# Which mutations suit an antibody against a GIY-YIG nuclease family protein?

The target is a GIY-YIG nuclease family protein from Spongiibacteraceae. The site spans parts of its strands, helices and loops, including the C-terminal tail, and mixes charged and nonpolar side chains.

Target sequence: MTTDTRPWWVYVLLCRDGRTYTGMALNVEARYEAHLSGRGSLFTRINKPVCIVGARQFNTRTEAHREELALKKAGRYWVRRWCRTNPYTQLSSS

Starting antibody Fv: VH: QVQLQQPGAELVKPGASVKLSCKASGYTFTDYAMHWVKQRPGRGLEWIGRIFPDDGDTKYNEKFKSKATLTVDKPSSTAYMQLSSLTSEDSAVYYCARRFRASPPAMGYWGQGTTVTVSS VL: QAVVTQESALTTSPGETVTLTCRSSTGDVAEWGYANWVQEKPDHLFTGLIGGTSNRFPGVPARFSGSLIGNKAALTITGAQTEDEAIYFCALFYDNIWVFGGGTKLTVL

In silico complex, binder last:
């Protein structure tokens, strides 16, 4: 049995040079803020994120991790299609 | 309350240069790129370029590389666009714009525009 | 150097459904070209309508909707009103740049 059933997200960030970063988090907004402040990863510290371009919630950590790995191995075209079908739609007035 | 303040008008002579300003308030200036857009009647909107204020990194539409120069002044939270060697083709309304923090990307905050008139 | 193409003009009547389209010369709109729709009314009044291809901005009337139709972005106005007479611009976002279309003049008679 998978022991972690908390609502994990897989998310994709667009970065300043046009490349993407894929990660997992329980709170995508909080994780994005960590990336913006340079505390998220070496990749996004060097190549700062511009926005979240996709996200999908999973029932288990194991399912999220599998999807994260698949996205990290995928080419640019597949990642873009994934983001289009899994949009992160948090419009903010700020 | 994000605001992008631009002067309303600039009257300039052919061959001269003009430096347009965009004063940002209501957010951390260095967190977002500033974009510049040209509008002429019947010609639609043209993206000129963008600058990231934190490190000054710029990207330009090829059409405008020899025409426009983007800079920022971090202490005053002001972005600038200098237009050089002005001709009648440069008579237009020029906007600064910032995207929403929202995802997917959306261009949500616009200045009121500066009308540049190039006349002899 | 993408070129974004829109209808130059369309005419509709109050209560009718009208669809404006937006396509890119260099690729499928769905391929990272998140479509944005902006309304311009007299005196350079710009109002954002749709971002991320289908997401309505806060305060935008529900009659405005965005979608993909094939490899084009579409703005649909369901039950057009006379106040919707305006110029509508599509903008596509690629790798931190924006490419605007020429705008569609919508007339509501």
């Amino acid at each position: 049995m998978t022991t972690d059933t908390r609502p994990w997200w897989v998310y994709v960030l667009l970065c300043r040079d046009g490349r993407t970063y894929t990660g997992m988090a329980l709170n995508v907004e909080a994780r994005y803020e960590a990336h913006l402040s340079g505390r998220g990863s070496l990749f996004t510290r060097i190549n700062k994120p511009v926005c979240i371009v996709g996200a999908r919630q999973f029932n288990t950590r194991t399912e999220a991790h599998r999807e994260e790995l698949a996205l990290k191995k995928a080419g640019r075209y597949w990642v873009r299609r994934w983001c289009r079908t899994n949009p992160y739609t948090q419009l903010s007035s700020s | 309350q994000v605001q992008l303040q631009q002067p309303g008008a600039e009257l300039v002579k052919p061959g001269a240069s003009v430096k347009l300003s965009c004063k940002a308030s209501g957010y951390t200036f260095t967190d977002y790129a500033m974009h510049w857009v040209k509008q002429r009647p019947g010609r639609g909107l043209e993206w000129i370029g963008r600058i990231f204020p934190d490190d000054g990194d710029t990207k330009y539409n090829e059409k405008f590389k020899s025409k426009a120069t983007l800079t920022v002044d971090k202490p005053s939270s002001t972005a600038y666009m200098q237009l050089s060697s002005l001709t009648s083709e440069d008579s237009a309304v020029y906007y600064c714009a910032r995207r929403f923090r929202a995802s997917p990307p959306a261009m949500g905050y616009w200045g009121q525009g500066t009308t540049v008139t190039v006349s002899s | 150097q993408a070129v974004v193409t829109q209808e130059s003009a369309l005419t509709t009547s109050p209560g009718e459904t009208v669809t404006l389209t937006c396509r890119s010369s260099t690729g499928d709109v769905a391929e990272w070209g998140y479509a944005n729709w902006v309304q311009e009314k007299p005196d350079h009044l710009f109002t954002g309508l749709i971002g991320g291809t289908s997401n309505r901005f806060p305060g935008v009337p529900a009659r405005f909707s965005g979608s993909l139709i094939g490899n084009k972005a579409a703005l649909t106005i369901t039950g057009a009103q006379t106040e919707d007479e305006a110029i509508y611009f599509c903008a596509l976002f690629y790798d931190n740049i924006w490419v605007f279309g020429g705008g569609t003049k919508l007339t509501v008679l």

Every structure and binding outcome here is computed, and nothing is measured. The prefixes H: and L: mark the antibody's heavy and light chains, and unprefixed residues belong to the target. Numbering runs sequentially along each chain. The parent is the best design so far.

## 1. L:F93R

L:F93 sits in CDR-L3 of the starting design, which has no reliable pose and so no known contacts. Is L:F93R predicted to be better, worse or a tie?

Result: Worse, so the parent stays. The variant's pose is also uncertain, leaving no contacts to explain the cost of trading a ring for a charge.

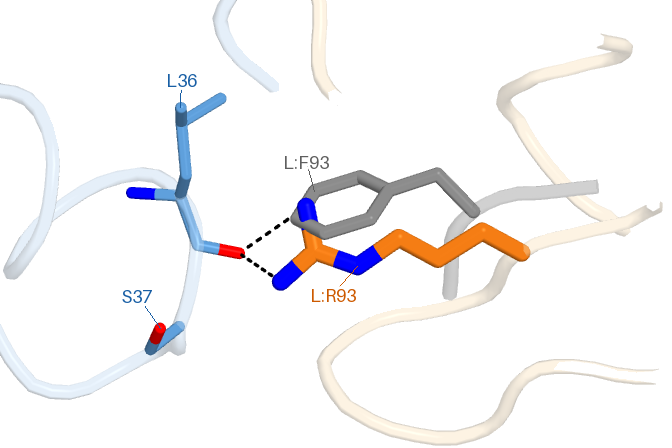
L:F93R near target L36 and S37, with the parent laid onto the new pose (old side chain gray, new orange, target blue). Here and below, any dashes link polar atoms that lie close in one sampled model; the text goes by what most predictions agree on, which may be fewer bonds.

## 2. H:D55G and H:F100A

These remove a CDR-H2 carboxylate and a CDR-H3 ring, both with unknown partners. Is that bad news for binding?

Result: Yes, predicted binding suffers, and both are dropped. No clear pose emerges, and neither mutation can be blamed alone.

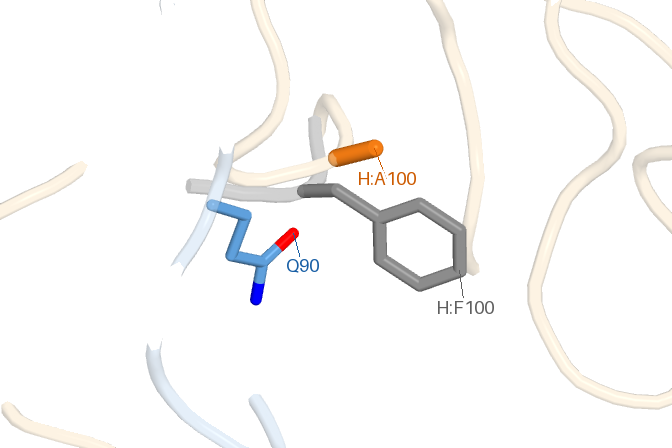
H:F100A near target Q90, with the parent laid onto the new pose.

## 3. H:S103E

H:S103 is a small polar residue in CDR-H3, its contacts unresolved. Would ordering the negatively charged H:S103E give me a better binder?

Result: No, a worse binder is predicted, so serine stays. The pose is too uncertain to say why.

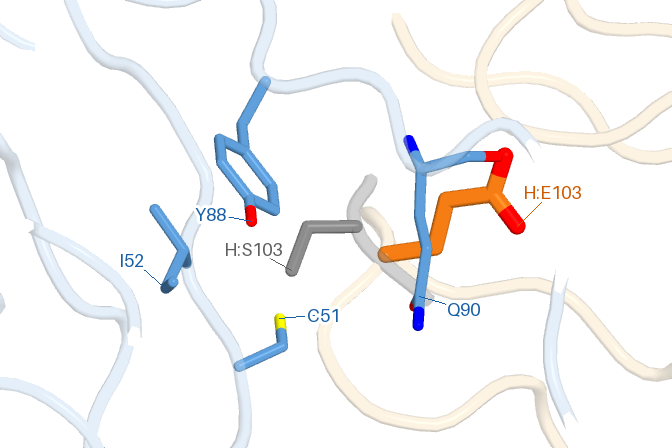
H:S103E with target C51, I52, Y88 and Q90.

## 4. H:S103A

H:S103A simply removes that serine's hydroxyl. Which tag fits the prediction: better, worse or tie?

Result: Worse, and the parent stands. The hydroxyl may help the starting loop, but there is no dependable pose to confirm it.

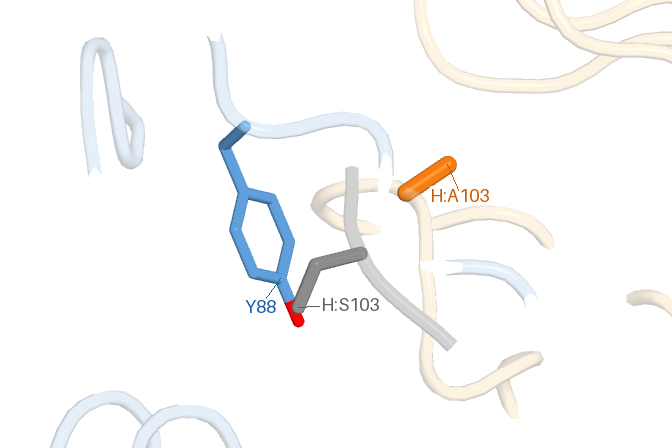
H:S103A near target Y88, with the parent laid onto the new pose.

## 5. L:N55K

L:N55, in CDR-L2, has no established partner. Is a longer, positively charged lysine bad news here?

Result: No, the prediction is neutral, and the parent is kept. L:K55 rests against target T89 and L91, but this brings no clear advantage.

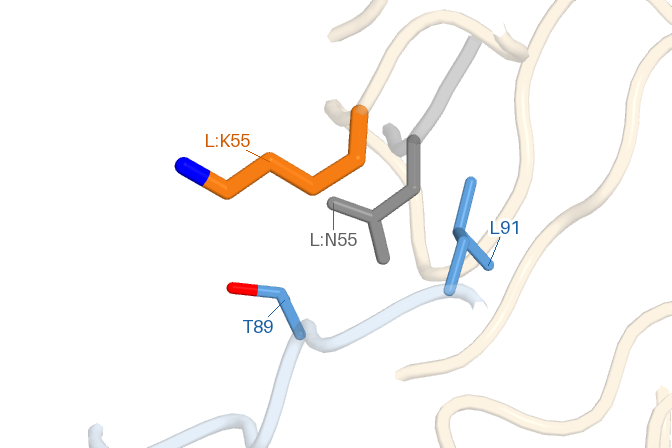
L:N55K with target T89 and L91.

## 6. H:S103R

The contacts of H:S103 in CDR-H3 are still unknown. Would the large, positive side chain of H:S103R give me a better binder?

Result: No, a worse one is expected, and it is set aside without a clear pose. Both charges do poorly here, so the sign of the charge is unlikely to be the whole explanation.

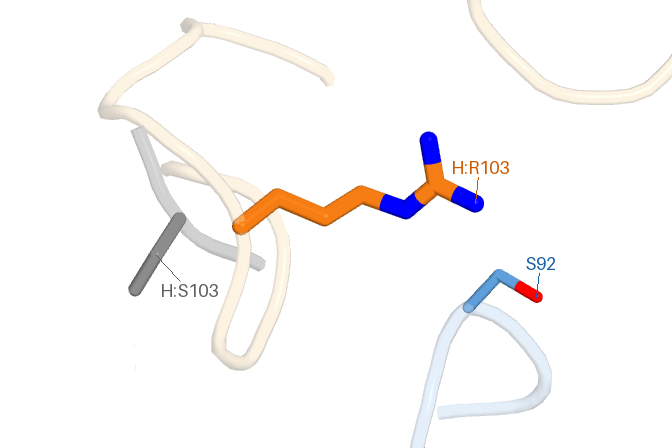
H:S103R near target S92, with the parent laid onto the new pose.

## 7. H:F52Y

H:F52Y adds a hydroxyl to a CDR-H2 ring whose partners are unresolved. Is it computed as better, worse or a tie?

Result: Better, and it becomes the parent. The antibody now takes a defined pose, with H:Y52 against target R16. Tyrosine's more polar ring may suit an arginine neighbor, though no hydrogen bond from its hydroxyl is seen.

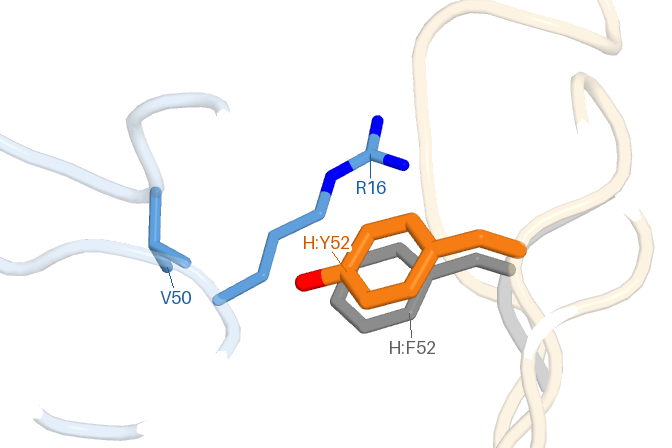
H:F52Y with target R16 and V50.

## 8. L:Y34R

L:Y34, in CDR-L1, lies against target V53 and hydrogen-bonds to its backbone. Frankly, is L:Y34R bad news?

Result: Yes, predicted binding suffers badly, so tyrosine stays. The defined pose is lost. Arginine can donate hydrogen bonds, but probably cannot replace a rigid ring fitted against valine.

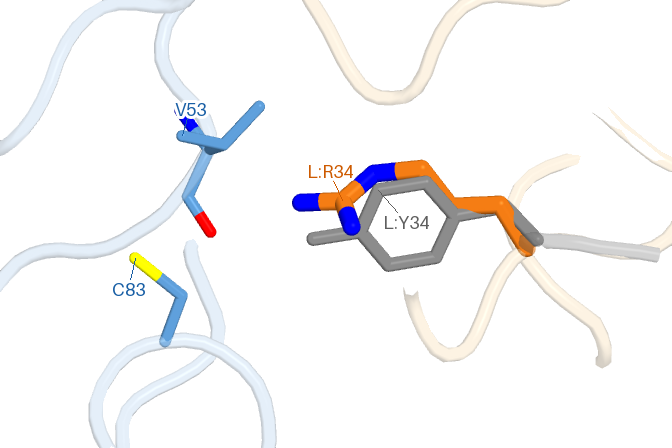
L:Y34R with target V53 and C83, the variant laid onto the parent's pose.

## 9. L:D95E

L:D95, in CDR-L3, forms salt bridges with target R76 and R80. Would ordering the longer L:D95E improve on what I have?

Result: No, an equivalent binder is predicted, and aspartate stays. L:E95 pairs only with R80, suggesting that keeping a negative charge near this helix matters more than its exact reach.

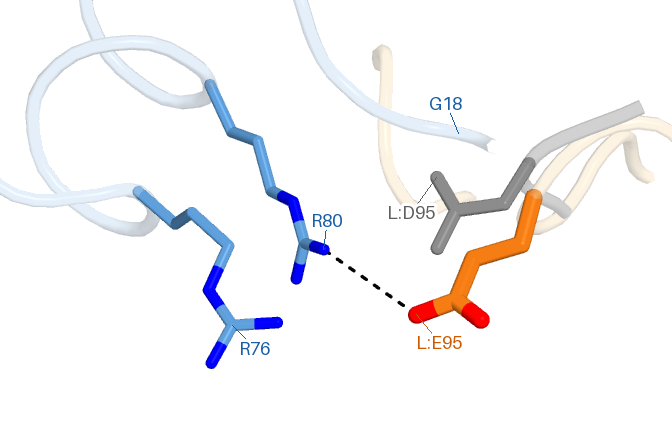
L:D95E with target G18, R76 and R80.

## 10. L:N55L

In the current parent, L:N55 of CDR-L2 touches target T89 and L91. Is the nonpolar L:N55L modelled as better, worse or a tie?

Result: A tie, so the parent remains. Leucine keeps the same neighbors, while H:F100 gains contact with target L91 and H:Y109 loses S94. Together with the lysine variant, this suggests a tolerant position.

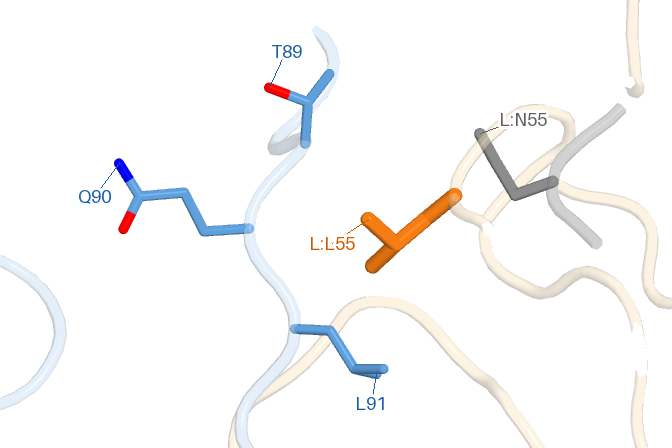
L:N55L with target T89, Q90 and L91.

## 11. L:A30Y and L:R56M

The backbone of L:A30 in CDR-L1 hydrogen-bonds to target R84, and L:R56 in CDR-L2 just grazes target L91. Is adding a ring at the first and removing the charge at the second bad news?

Result: No, predicted binding is about unchanged, and neither is kept. L:Y30 retains the backbone bond, which needs no particular side chain. L:M56 has no lasting contact, and H:R101 loses its backbone bond to S94, apparently at little net cost.

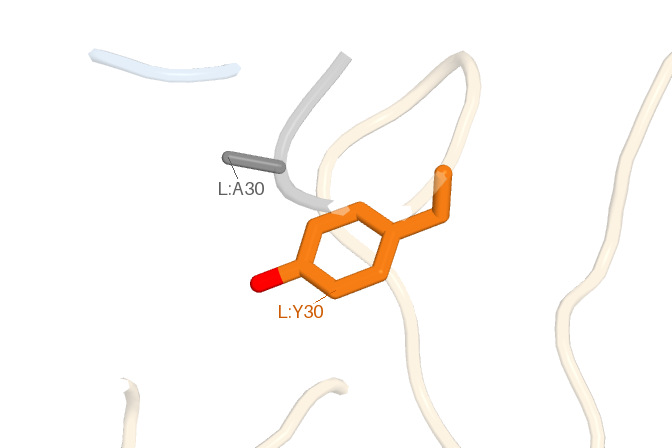
L:A30Y, with the parent laid onto the new pose and no target residue near enough to draw.

## 12. H:Y52R and H:R101Y

H:Y52 leans on target R16. H:R101, in CDR-H3, forms a salt bridge with E33 and a backbone-to-backbone hydrogen bond with S94. Would swapping these two side chains give me a better binder?

Result: No, a far worse binder is predicted, with no reliable pose, and the parent stays. H:R52 may repel R16, and H:Y101 cannot form a salt bridge, but their effects cannot be separated.

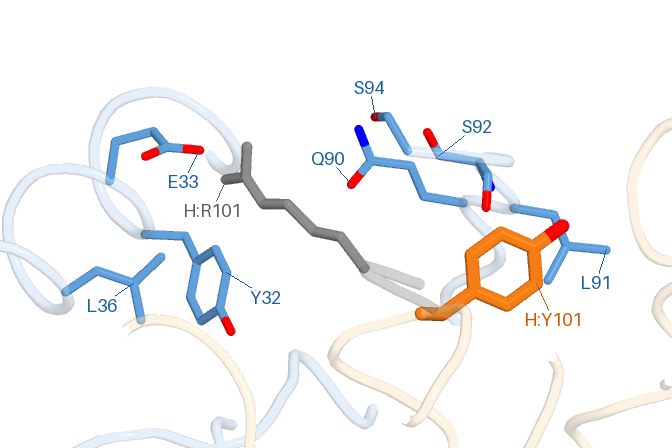
H:R101Y with target Y32, E33, L36, Q90, L91, S92 and S94, the variant laid onto the parent's pose.

## 13. H:P104V

H:P104, in CDR-H3, only brushes target Y88 and T89. Which tag does the prediction give H:P104V: better, worse or tie?

Result: Better by a wide margin, making it the new parent. H:V104 settles against target Y88 and L91, and the pose shifts. Salt bridges form from H:D55 to K48 and H:D57 to R16, and H:F100 meets target L91. H:R98 and H:R101 lose their hydrogen bonds to S94, and H:R101 leaves E33.

Valine probably frees the loop from proline's constraint while offering a branched, nonpolar surface to the target's tail.

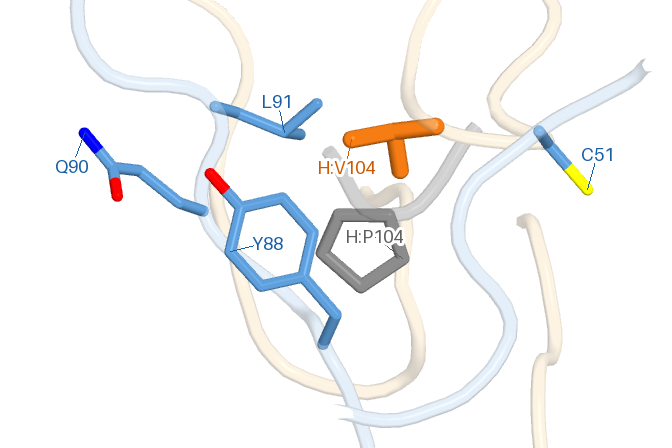
H:P104V with target C51, Y88, Q90 and L91, the old parent laid onto the new pose.

## 14. H:R101H

H:R101 now lies against target E29 and L91, forms a salt bridge with E29 and hydrogen-bonds to the S92 backbone. Is H:R101H bad news?

Result: Yes, modelled binding suffers, so arginine stays. Histidine only skims target L91, probably being too short and too weakly charged to link E29 and the tail. The H:D57 salt bridge to R16 also goes, as do hydrogen bonds from L:Y34 to the Y88 backbone and L:N55 to T89.

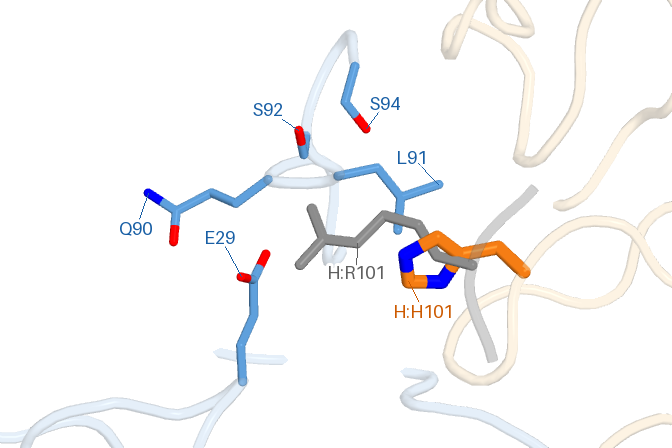
H:R101H with target E29, Q90, L91, S92 and S94.

## 15. H:D54N and H:S103M

H:D54, in CDR-H2, forms a salt bridge with target K48. H:S103 hydrogen-bonds to E29, touches Y32 and I52, and pairs backbones with I52. Would ordering both mutations give me a better binder?

Result: Yes, a better binder is predicted, and both are kept. H:N54 gives up the salt bridge and only lightly contacts R16. H:M103 keeps the backbone bond and fits against E29, Y32 and I52. Elsewhere, H:D57 gains packing with R16, H:V104 trades target L91 for T89, H:R101 loses packing with E29, and H:A102 loses its backbone bond to Y32.

A long, uncharged side chain may fill this spot as alanine, glutamate and arginine cannot. However, those variants come from a different parent, and nothing isolates methionine from H:D54N.

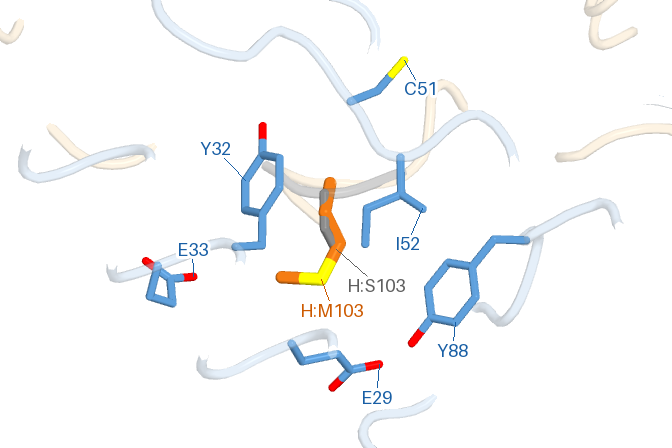
H:S103M with target E29, Y32, E33, C51, I52 and Y88.

## Which design comes out best?

The best carries H:F52Y, H:D54N, H:S103M and H:P104V. It is predicted to bind far better than the start, with a confidently modelled interface.

Final sequence: VH: QVQLQQPGAELVKPGASVKLSCKASGYTFTDYAMHWVKQRPGRGLEWIGRIYPNDGDTKYNEKFKSKATLTVDKPSSTAYMQLSSLTSEDSAVYYCARRFRAMVPAMGYWGQGTTVTVSS VL: QAVVTQESALTTSPGETVTLTCRSSTGDVAEWGYANWVQEKPDHLFTGLIGGTSNRFPGVPARFSGSLIGNKAALTITGAQTEDEAIYFCALFYDNIWVFGGGTKLTVL

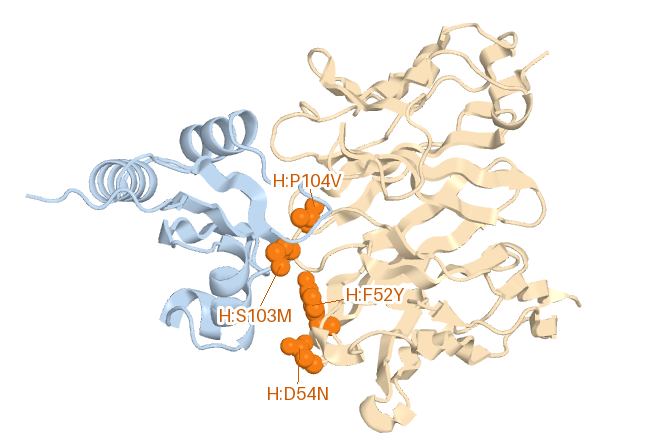
The final complex, target pale blue and binder pale orange, with side chains that differ from the start as orange spheres.

## What does this target want from a binder?

In CDR-H3, the predictions favor nonpolar packing beside a long positive side chain. H:V104 meets Y88 and T89, while H:R101 links E29 to the Q90 and S92 backbones. H:M103, favored together with H:D54N, covers Y32 and I52, and H:F100 rests on target L91. Around R16, they favor the H:Y52 ring and the acidic H:D55 and H:D57, although H:R50 leaves a like charge nearby.

On the light chain, the favored design keeps its aromatics: L:Y34 on V53, L:F93 on target L14 and C51, and the untested L:W32 between the strands and the helix bearing R80. An acid at L:95 pairs with that helix, while L:55 accepts varied side chains.

The predictions argue against arginine at L:34 or L:93, histidine at H:101 and, at least in the starting design, alanine, glutamate or arginine at H:103. They also disfavor H:D55G with H:F100A, and H:Y52R with H:R101Y.